Student: What is the target, and where is its site?

Tutor: It is a Vibrio protein containing an HPt domain. The site lies across helices that mix hydrophobic, polar and charged residues.

Student: Here is the target: MADLQYFQPARVADMVGEENVGEMLSGYLTSLGESLSQLQLYWQEGDVQHVRMTSHRMKSSARFIGADELAEVLQKIETDSLNEANNICAQTTQLSVVEQWCHELTREINHYLDSAS

And the starting binder: NELIEEYAKEFAERLKRLSKSGNRYKPSSFFDMLYEYVDILEDEEDFSFEEFVKEVFKELEKQ

Co-folded model of the target and the binder:
């Protein structure tokens, strides 16, 4: 398996200090789980405005940990949600991409945290 | 630069209020609110995301 980087713990360490990385990553996972649940609910409801707001919020958090691919997917959802003709909640393709990245990211962060302990 | 420091102080103080019971901010709260400050500051010519966060954590370490 190649060295695929889902996030950048060295960037986090540079910003918050190495002693704080584990706590910040754990807090990120809590926030990510809650946000993904909200995104899924709003998508199911067809609430495009809250899909946009939730994606926007998740994007900033992803950038903090260096999860740039997740941030790019979230940016596209946010951008597409601005145009009602796209009707992004009518299909689950983009949501499934977010879910996949969140799943992989969670697994990789948990692996990092287990190795650091 | 002074505006960035003012918002970093505000963010740190807000986080401290949410964590009254131990002088520990809740990291999940940081992630829930970060976008608000980025939205305010990202148009500033001297804005650096990393420097802003460093300043927030500097303020969090103050007693």
């Amino acid at each position: 398996m190649a060295d695929l980087q889902y996030f950048q713990p060295a960037r986090v360490a540079d910003m918050v200090g190495e002693e704080n990385v584990g706590e910040m990553l754990s807090g990120y996972l809590t926030s990510l789980g809650e946000s993904l649940s909200q995104l899924q609910l709003y998508w199911q409801e067809g609430d495009v405005q809250h899909v946009r707001m939730t994606s926007h919020r998740m994007k900033s958090s992803a950038r903090f940990i260096g999860a740039d691919e997740l941030a790019e997917v979230l940016q596209k959802i946010e951008t597409d949600s601005l145009n009602e003709a796209n009707n992004i909640c009518a299909q689950t393709t983009q949501l499934s991409v977010v879910e996949q990245w969140c799943h992989e990211l969670t697994r990789e962060i948990n692996h990092y945290l287990d190795s650091a302990s | 630069n002074e505006l960035i420091e003012e918002y970093a102080k505000e963010f740190a103080e807000r986080l401290k209020r949410l964590s009254k019971s131990g002088n520990r901010y809740k990291p999940s709260s940081f992630f829930d609110m970060l976008y608000e400050y980025v939205d305010i500051l990202e148009d500033e010519e001297d804005f650096s995301f990393e420097e802003f966060v460093k300043e927030v954590f500097k303020e969090l370490e103050k007693q």

Tutor: All structures and outcomes here are computed, with no experimental confirmation. Each mutant is built from the best binder so far, the reference, and compared with it.

Student: Does binding get worse or better with F31→D, Y35→E and F57→L?

Tutor: Much worse, most likely, with no reliable pose predicted. F31 lies against the target's M24, G27, Y28, S31, S61 and F64, a largely nonpolar patch that probably suits aspartate poorly. The rings touching target R57 (from Y35) and V16 and M24 (from F57) also go, so no single cause is isolated.

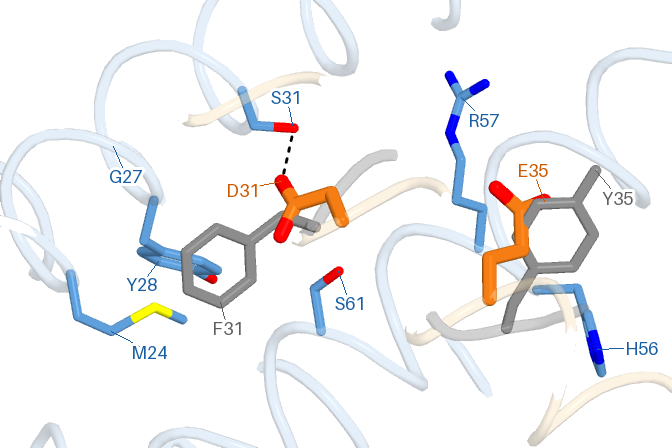
F31→D and Y35→E, old side chains gray and new orange, with target Y28 and R57 in blue. The close-ups each come from a single predicted structure, whose polar contacts are dashed; the discussion ignores those that don't recur across predictions.

Student: Are P27→V, F30→R and D39→S worth making?

Tutor: Probably not; predicted binding falls sharply and the placement becomes uncertain. Arginine puts charge where F30 meets the target's hydrophobic M24 and F64. P27's fit against target E23 and M24 and D39's hydrogen bond to target H56 may suffer too.

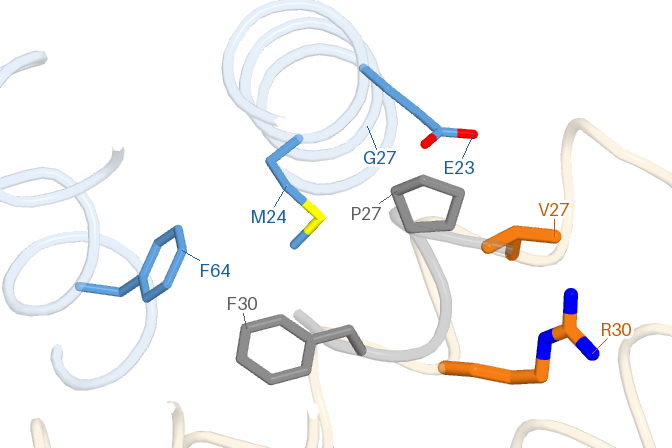
P27→V and F30→R overlaid on the reference pose, near target M24 and F64.

Student: Does the mutant with D32→S and Y35→R bind more tightly?

Tutor: No, far less tightly in the prediction, which finds no dependable pose. D32 hydrogen-bonds to target S31, and Y35 rests on target R57, which might repel an arginine.

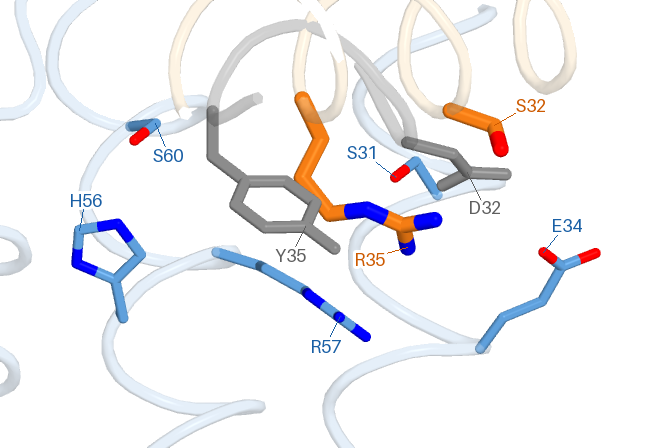
D32→S and Y35→R near target S31 and R57.

Student: How would binding shift with K26→M and Y35→P?

Tutor: It is predicted to strengthen, making this the reference. Compact P35 keeps the contact with target R57 and adds S60, while M26 only grazes target M24. The binder's E50 also gains a salt bridge to target R11. Neither mutation can be credited alone.

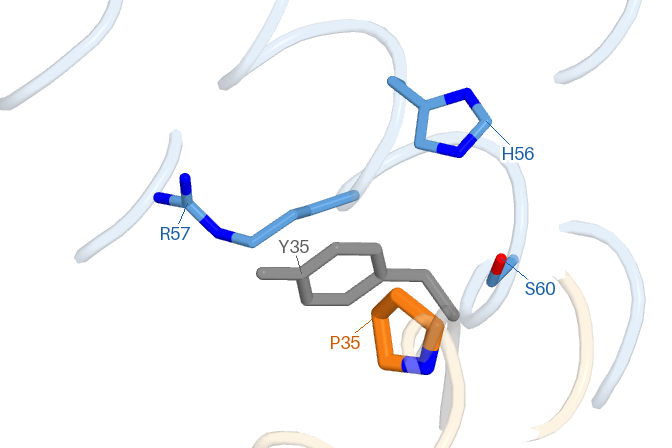
Y35→P near target R57 and S60.

Student: True or false: F49→I, V53→T and F57→L would boost affinity.

Tutor: False; predicted affinity goes down. Positions 49, 53 and 57 lose the target's R63, M15 and M24 respectively. Smaller or more polar side chains seem to cover this surface less well.

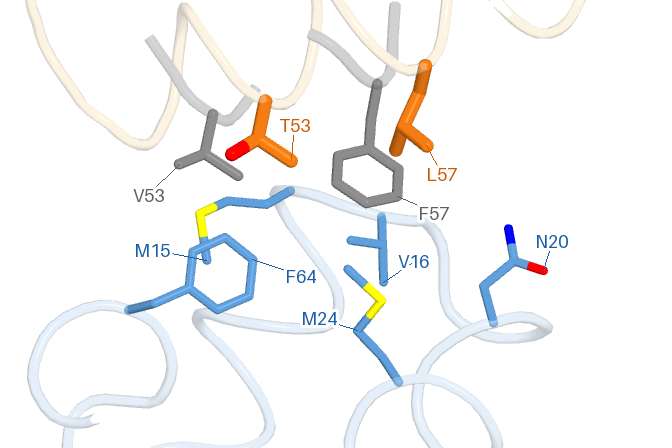
V53→T and F57→L near target M15, M24 and F64.

Student: Is binding worse or better with F30→I, F31→D and F57→M?

Tutor: Far worse, the prediction says, with no trustworthy pose. Three rings that meet target M24 vanish together, probably dismantling the hydrophobic center of the interface.

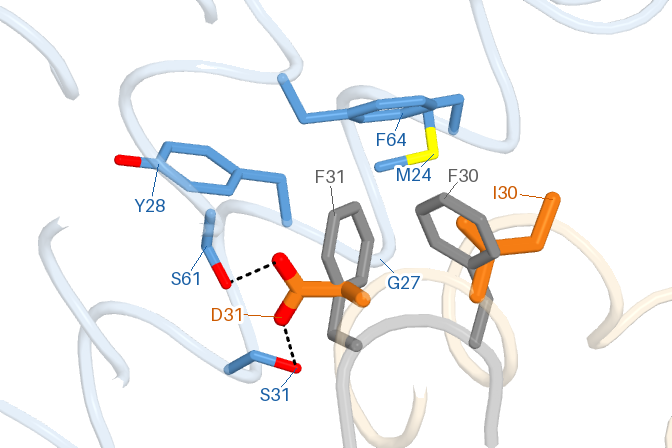
F30→I and F31→D near target M24 and F64.

Student: What about F31→L, V38→G and F49→Y? Worth it?

Tutor: Probably not; a large loss is predicted. L31 keeps target M24, Y28 and F64 but misses G27, S31 and S61. Y49 leaves target R63 and F64, merely brushing S60. G38 gives up faint contacts and may loosen its helix.

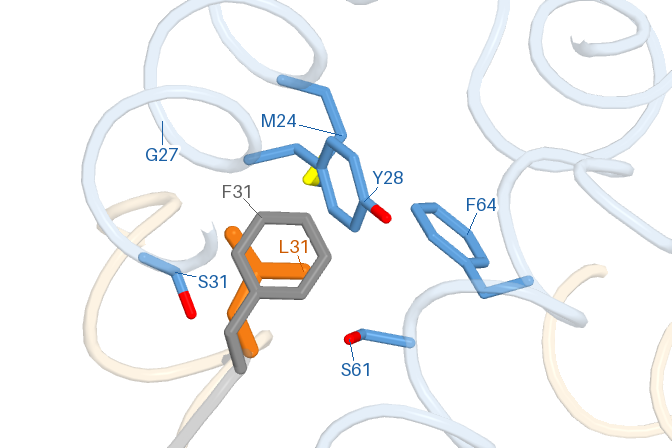
F31→L near target M24, Y28 and F64.

Student: Do F30→D, L34→F and K54→Y give tighter binding?

Tutor: No, much weaker binding is predicted, and the pose is unresolved. Aspartate brings charge to F30's nonpolar surroundings, phenylalanine may crowd target S60 where L34 fits, and tyrosine cannot replace K54's salt bridge to target D14.

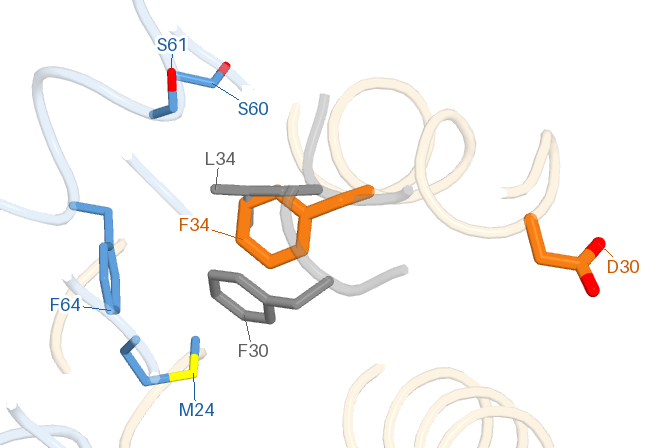
F30→D and L34→F overlaid on the reference pose, near target S60 and F64.

Student: How would binding respond to F31→Y, E50→D and F57→K?

Tutor: It is expected to weaken. Y31 keeps the ring's contacts and hydrogen-bonds to the target's M24 backbone, and D50 still pairs with target R11. The likelier cost is K57, which abandons target V16 and M24 for M15 and the D14 backbone, while the binder's K54 loses its salt bridge.

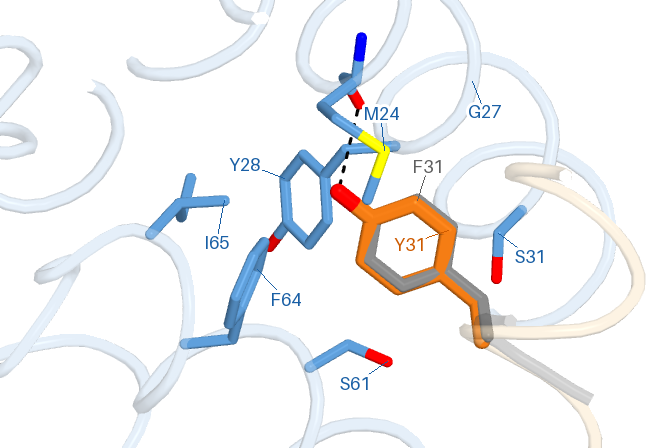
F31→Y near target M24, Y28 and F64.

Student: True or false: P27→Q, F31→K and F57→L would raise affinity.

Tutor: False; computed affinity drops steeply, leaving no credible pose. Lysine's charge probably fits F31's patch badly, and the other two mutations also replace side chains that touch target M24.

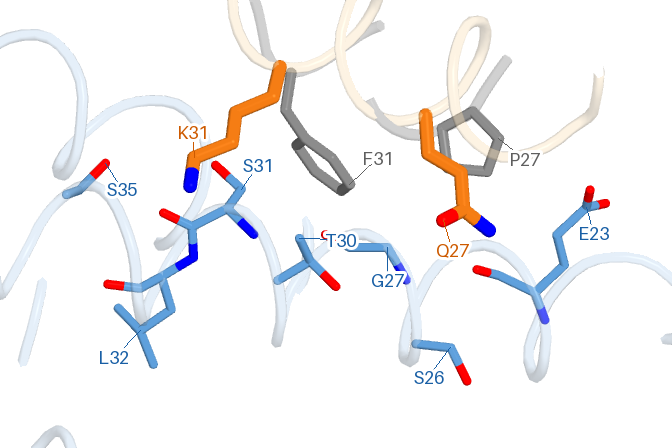
P27→Q and F31→K overlaid on the reference pose, near target E23, G27 and S31.

Student: Do F49→V, E50→M and V53→I make binding worse or better?

Tutor: Much worse, as modelled. V49 no longer reaches target R63 or F64. M50 still touches target R11 and M15 but has no charge for the salt bridge. I53 keeps valine's partners, target M15 and F64.

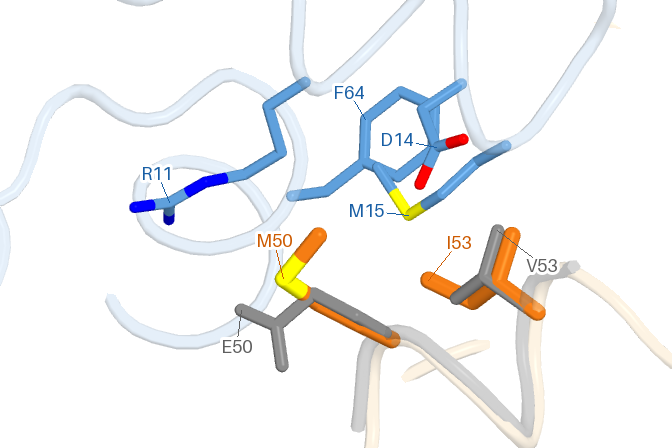
E50→M and V53→I near target R11, M15 and F64.

Student: Would P35→E, F49→L and F57→Y pay off?

Tutor: Probably not; binding is predicted to fall a long way. Y57 retains target V16 and M24, but E35 loses target S60 and L49 loses target R63. The binder's P27 and L34 change partners too, suggesting that their helix shifts.

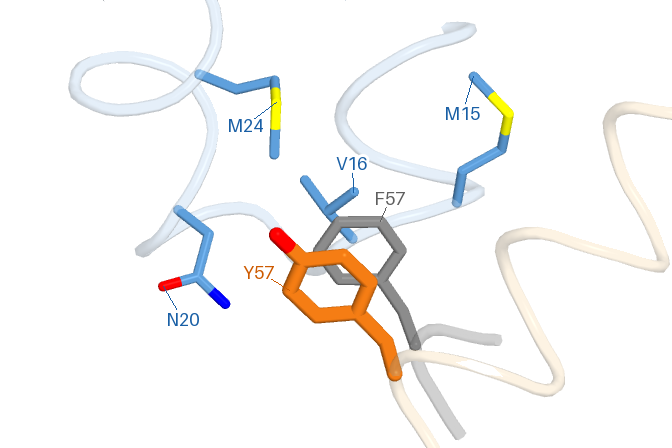
F57→Y near target V16 and M24.

Student: With F49→E and V53→I, is binding tighter than the reference's?

Tutor: No, it is predicted to be looser. I53 keeps its position's contacts, but E49 only skims target S60, where the ring covered R63 and F64. The binder's E50 also loses its salt bridge and sits near the like-charged target D14.

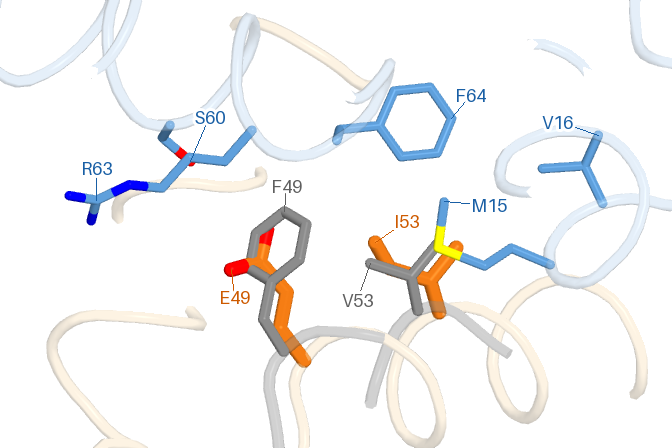
F49→E and V53→I near target M15, R63 and F64.

Student: How would binding shift with N23→S, R24→Q and V53→I?

Tutor: It is predicted to strengthen, and this becomes the reference. Loop positions 23 and 24 have no lasting target contact before or after. I53 may fill the space by target M15 and F64 better, and the binder's D32 gains a backbone hydrogen bond with target R57. The contacts leave open which mutation helps.

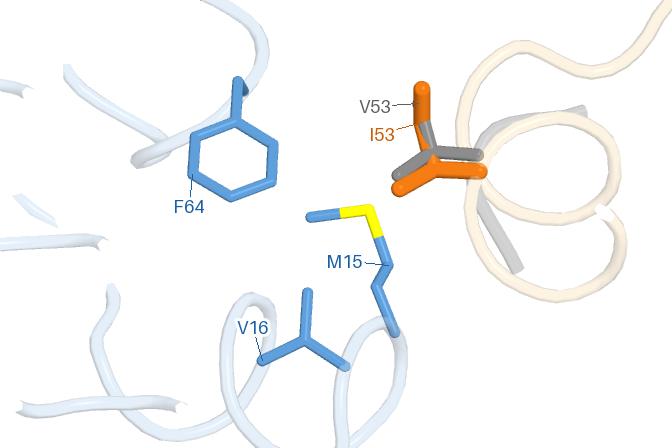
V53→I near target M15, V16 and F64.

Student: True or false: E10→D, S28→L and F31→N would boost affinity.

Tutor: False; predicted affinity stays about level, so the reference stands. N31 loses most of the ring's packing but touches target S31 and hydrogen-bonds to S61. L28 gains target G27 and T30, perhaps compensating. Position 10 is off the interface.

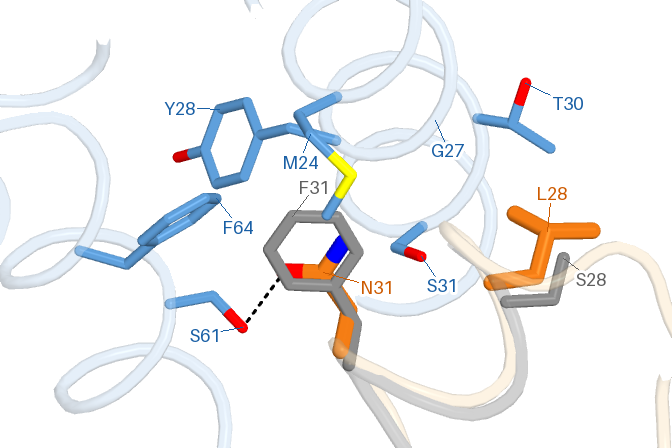
S28→L and F31→N near target G27, T30 and S61.

Student: Are L34→R and E61→A worthwhile?

Tutor: Probably not; a steep fall is predicted. R34 adds hydrogen bonds to target S60 and S61, and A61 removes a like charge near target E19, both seemingly helpful. The binder's F49 does lose target R63, but the contacts hardly explain so large a drop.

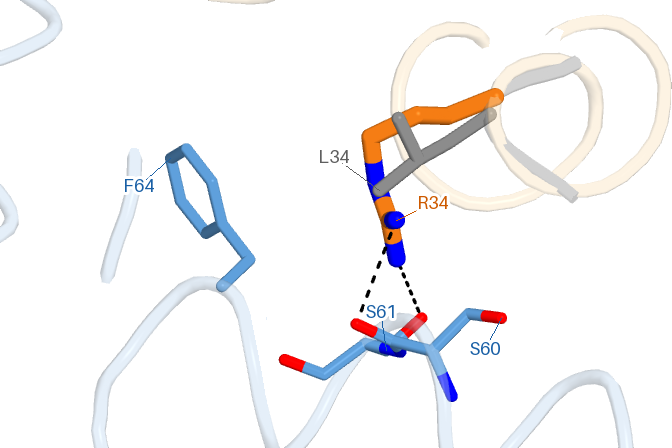
L34→R near target S60, S61 and F64.

Student: Do S28→L and F31→N by themselves tighten binding?

Tutor: No, modelled binding is about as tight as the reference's. L28 again meets target G27 and T30, and N31 bonds to target S61. Including E10→D apparently makes little difference.

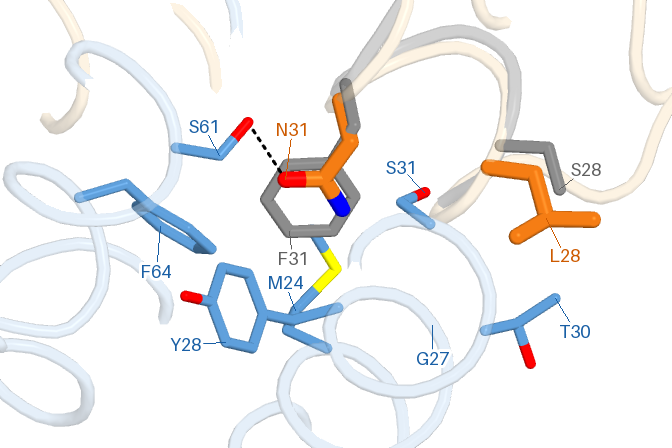
S28→L and F31→N near target T30, S31 and S61.

Student: What would P27→A, S29→A and F31→N do to binding?

Tutor: It is expected to weaken. A27 keeps target E23 and M24, position 29 stays out of contact, and N31 touches target Y28 and F64 with a backbone hydrogen bond to S61. Without L28, the lost ring may go uncompensated, though the alanines could also matter.

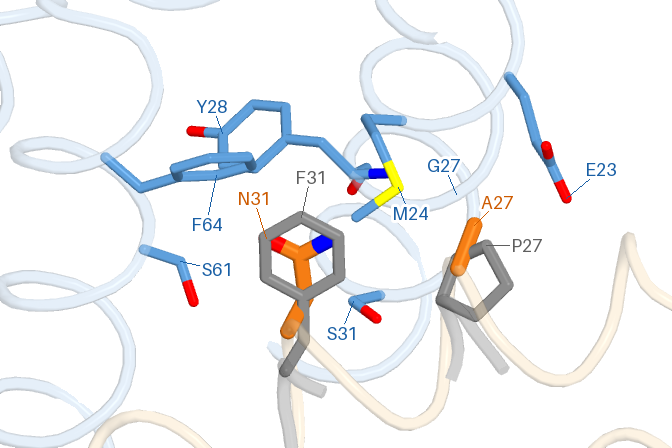
P27→A and F31→N near target E23, Y28 and F64.

Student: True or false: Y7→A, F31→Y and D43→K would improve affinity.

Tutor: False; computed affinity is about unchanged, and the reference stays. Positions 7 and 43 make no stable target contact. Y31 preserves the ring's packing, and its hydrogen bond to the target's M24 backbone brings no evident gain.

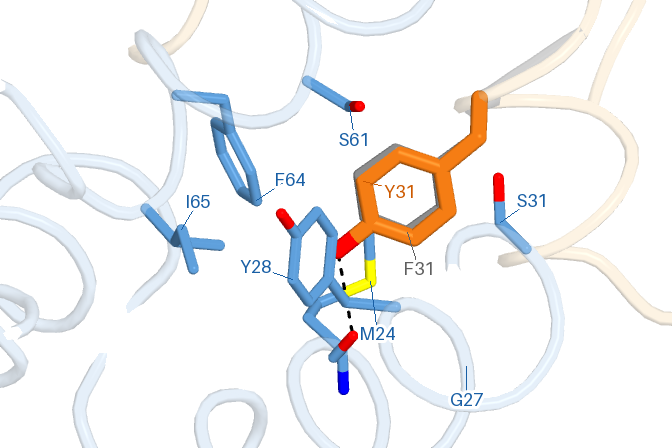
F31→Y near target M24, Y28 and S61.

Student: Which design is best overall?

Tutor: The one carrying K26→M and Y35→P, then N23→S, R24→Q and V53→I. It has a confidently modelled interface and is predicted to bind far better than the start: NELIEEYAKEFAERLKRLSKSGSQYMPSSFFDMLPEYVDILEDEEDFSFEEFIKEVFKELEKQ

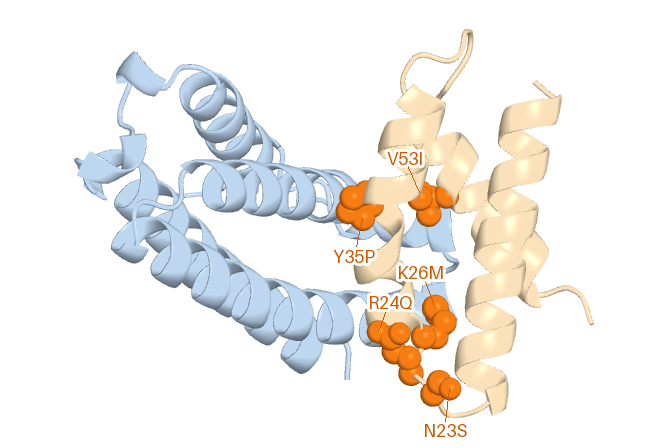
The final complex, target pale blue and binder pale orange, with side chains changed from the start as orange spheres.

Student: So what does this target want from a binder?

Tutor: The predictions favor hydrophobic cover for the target's M15, V16, M24, Y28 and F64, supplied by the binder's F30, F31, F49, I53 and F57. Position 31 appears to accept tyrosine, or asparagine when L28 accompanies it. Around that center, they favor L34 and P35 against target S60, with D39 hydrogen-bonded to target H56 and with E50 and K54 paired to target R11 and D14.

They disfavor charge at binder positions 30, 31 and 57, bulkier residues at 34, and every replacement tried for F49 or F57. Those mutations all come in combinations, so each warning is an inference about its position.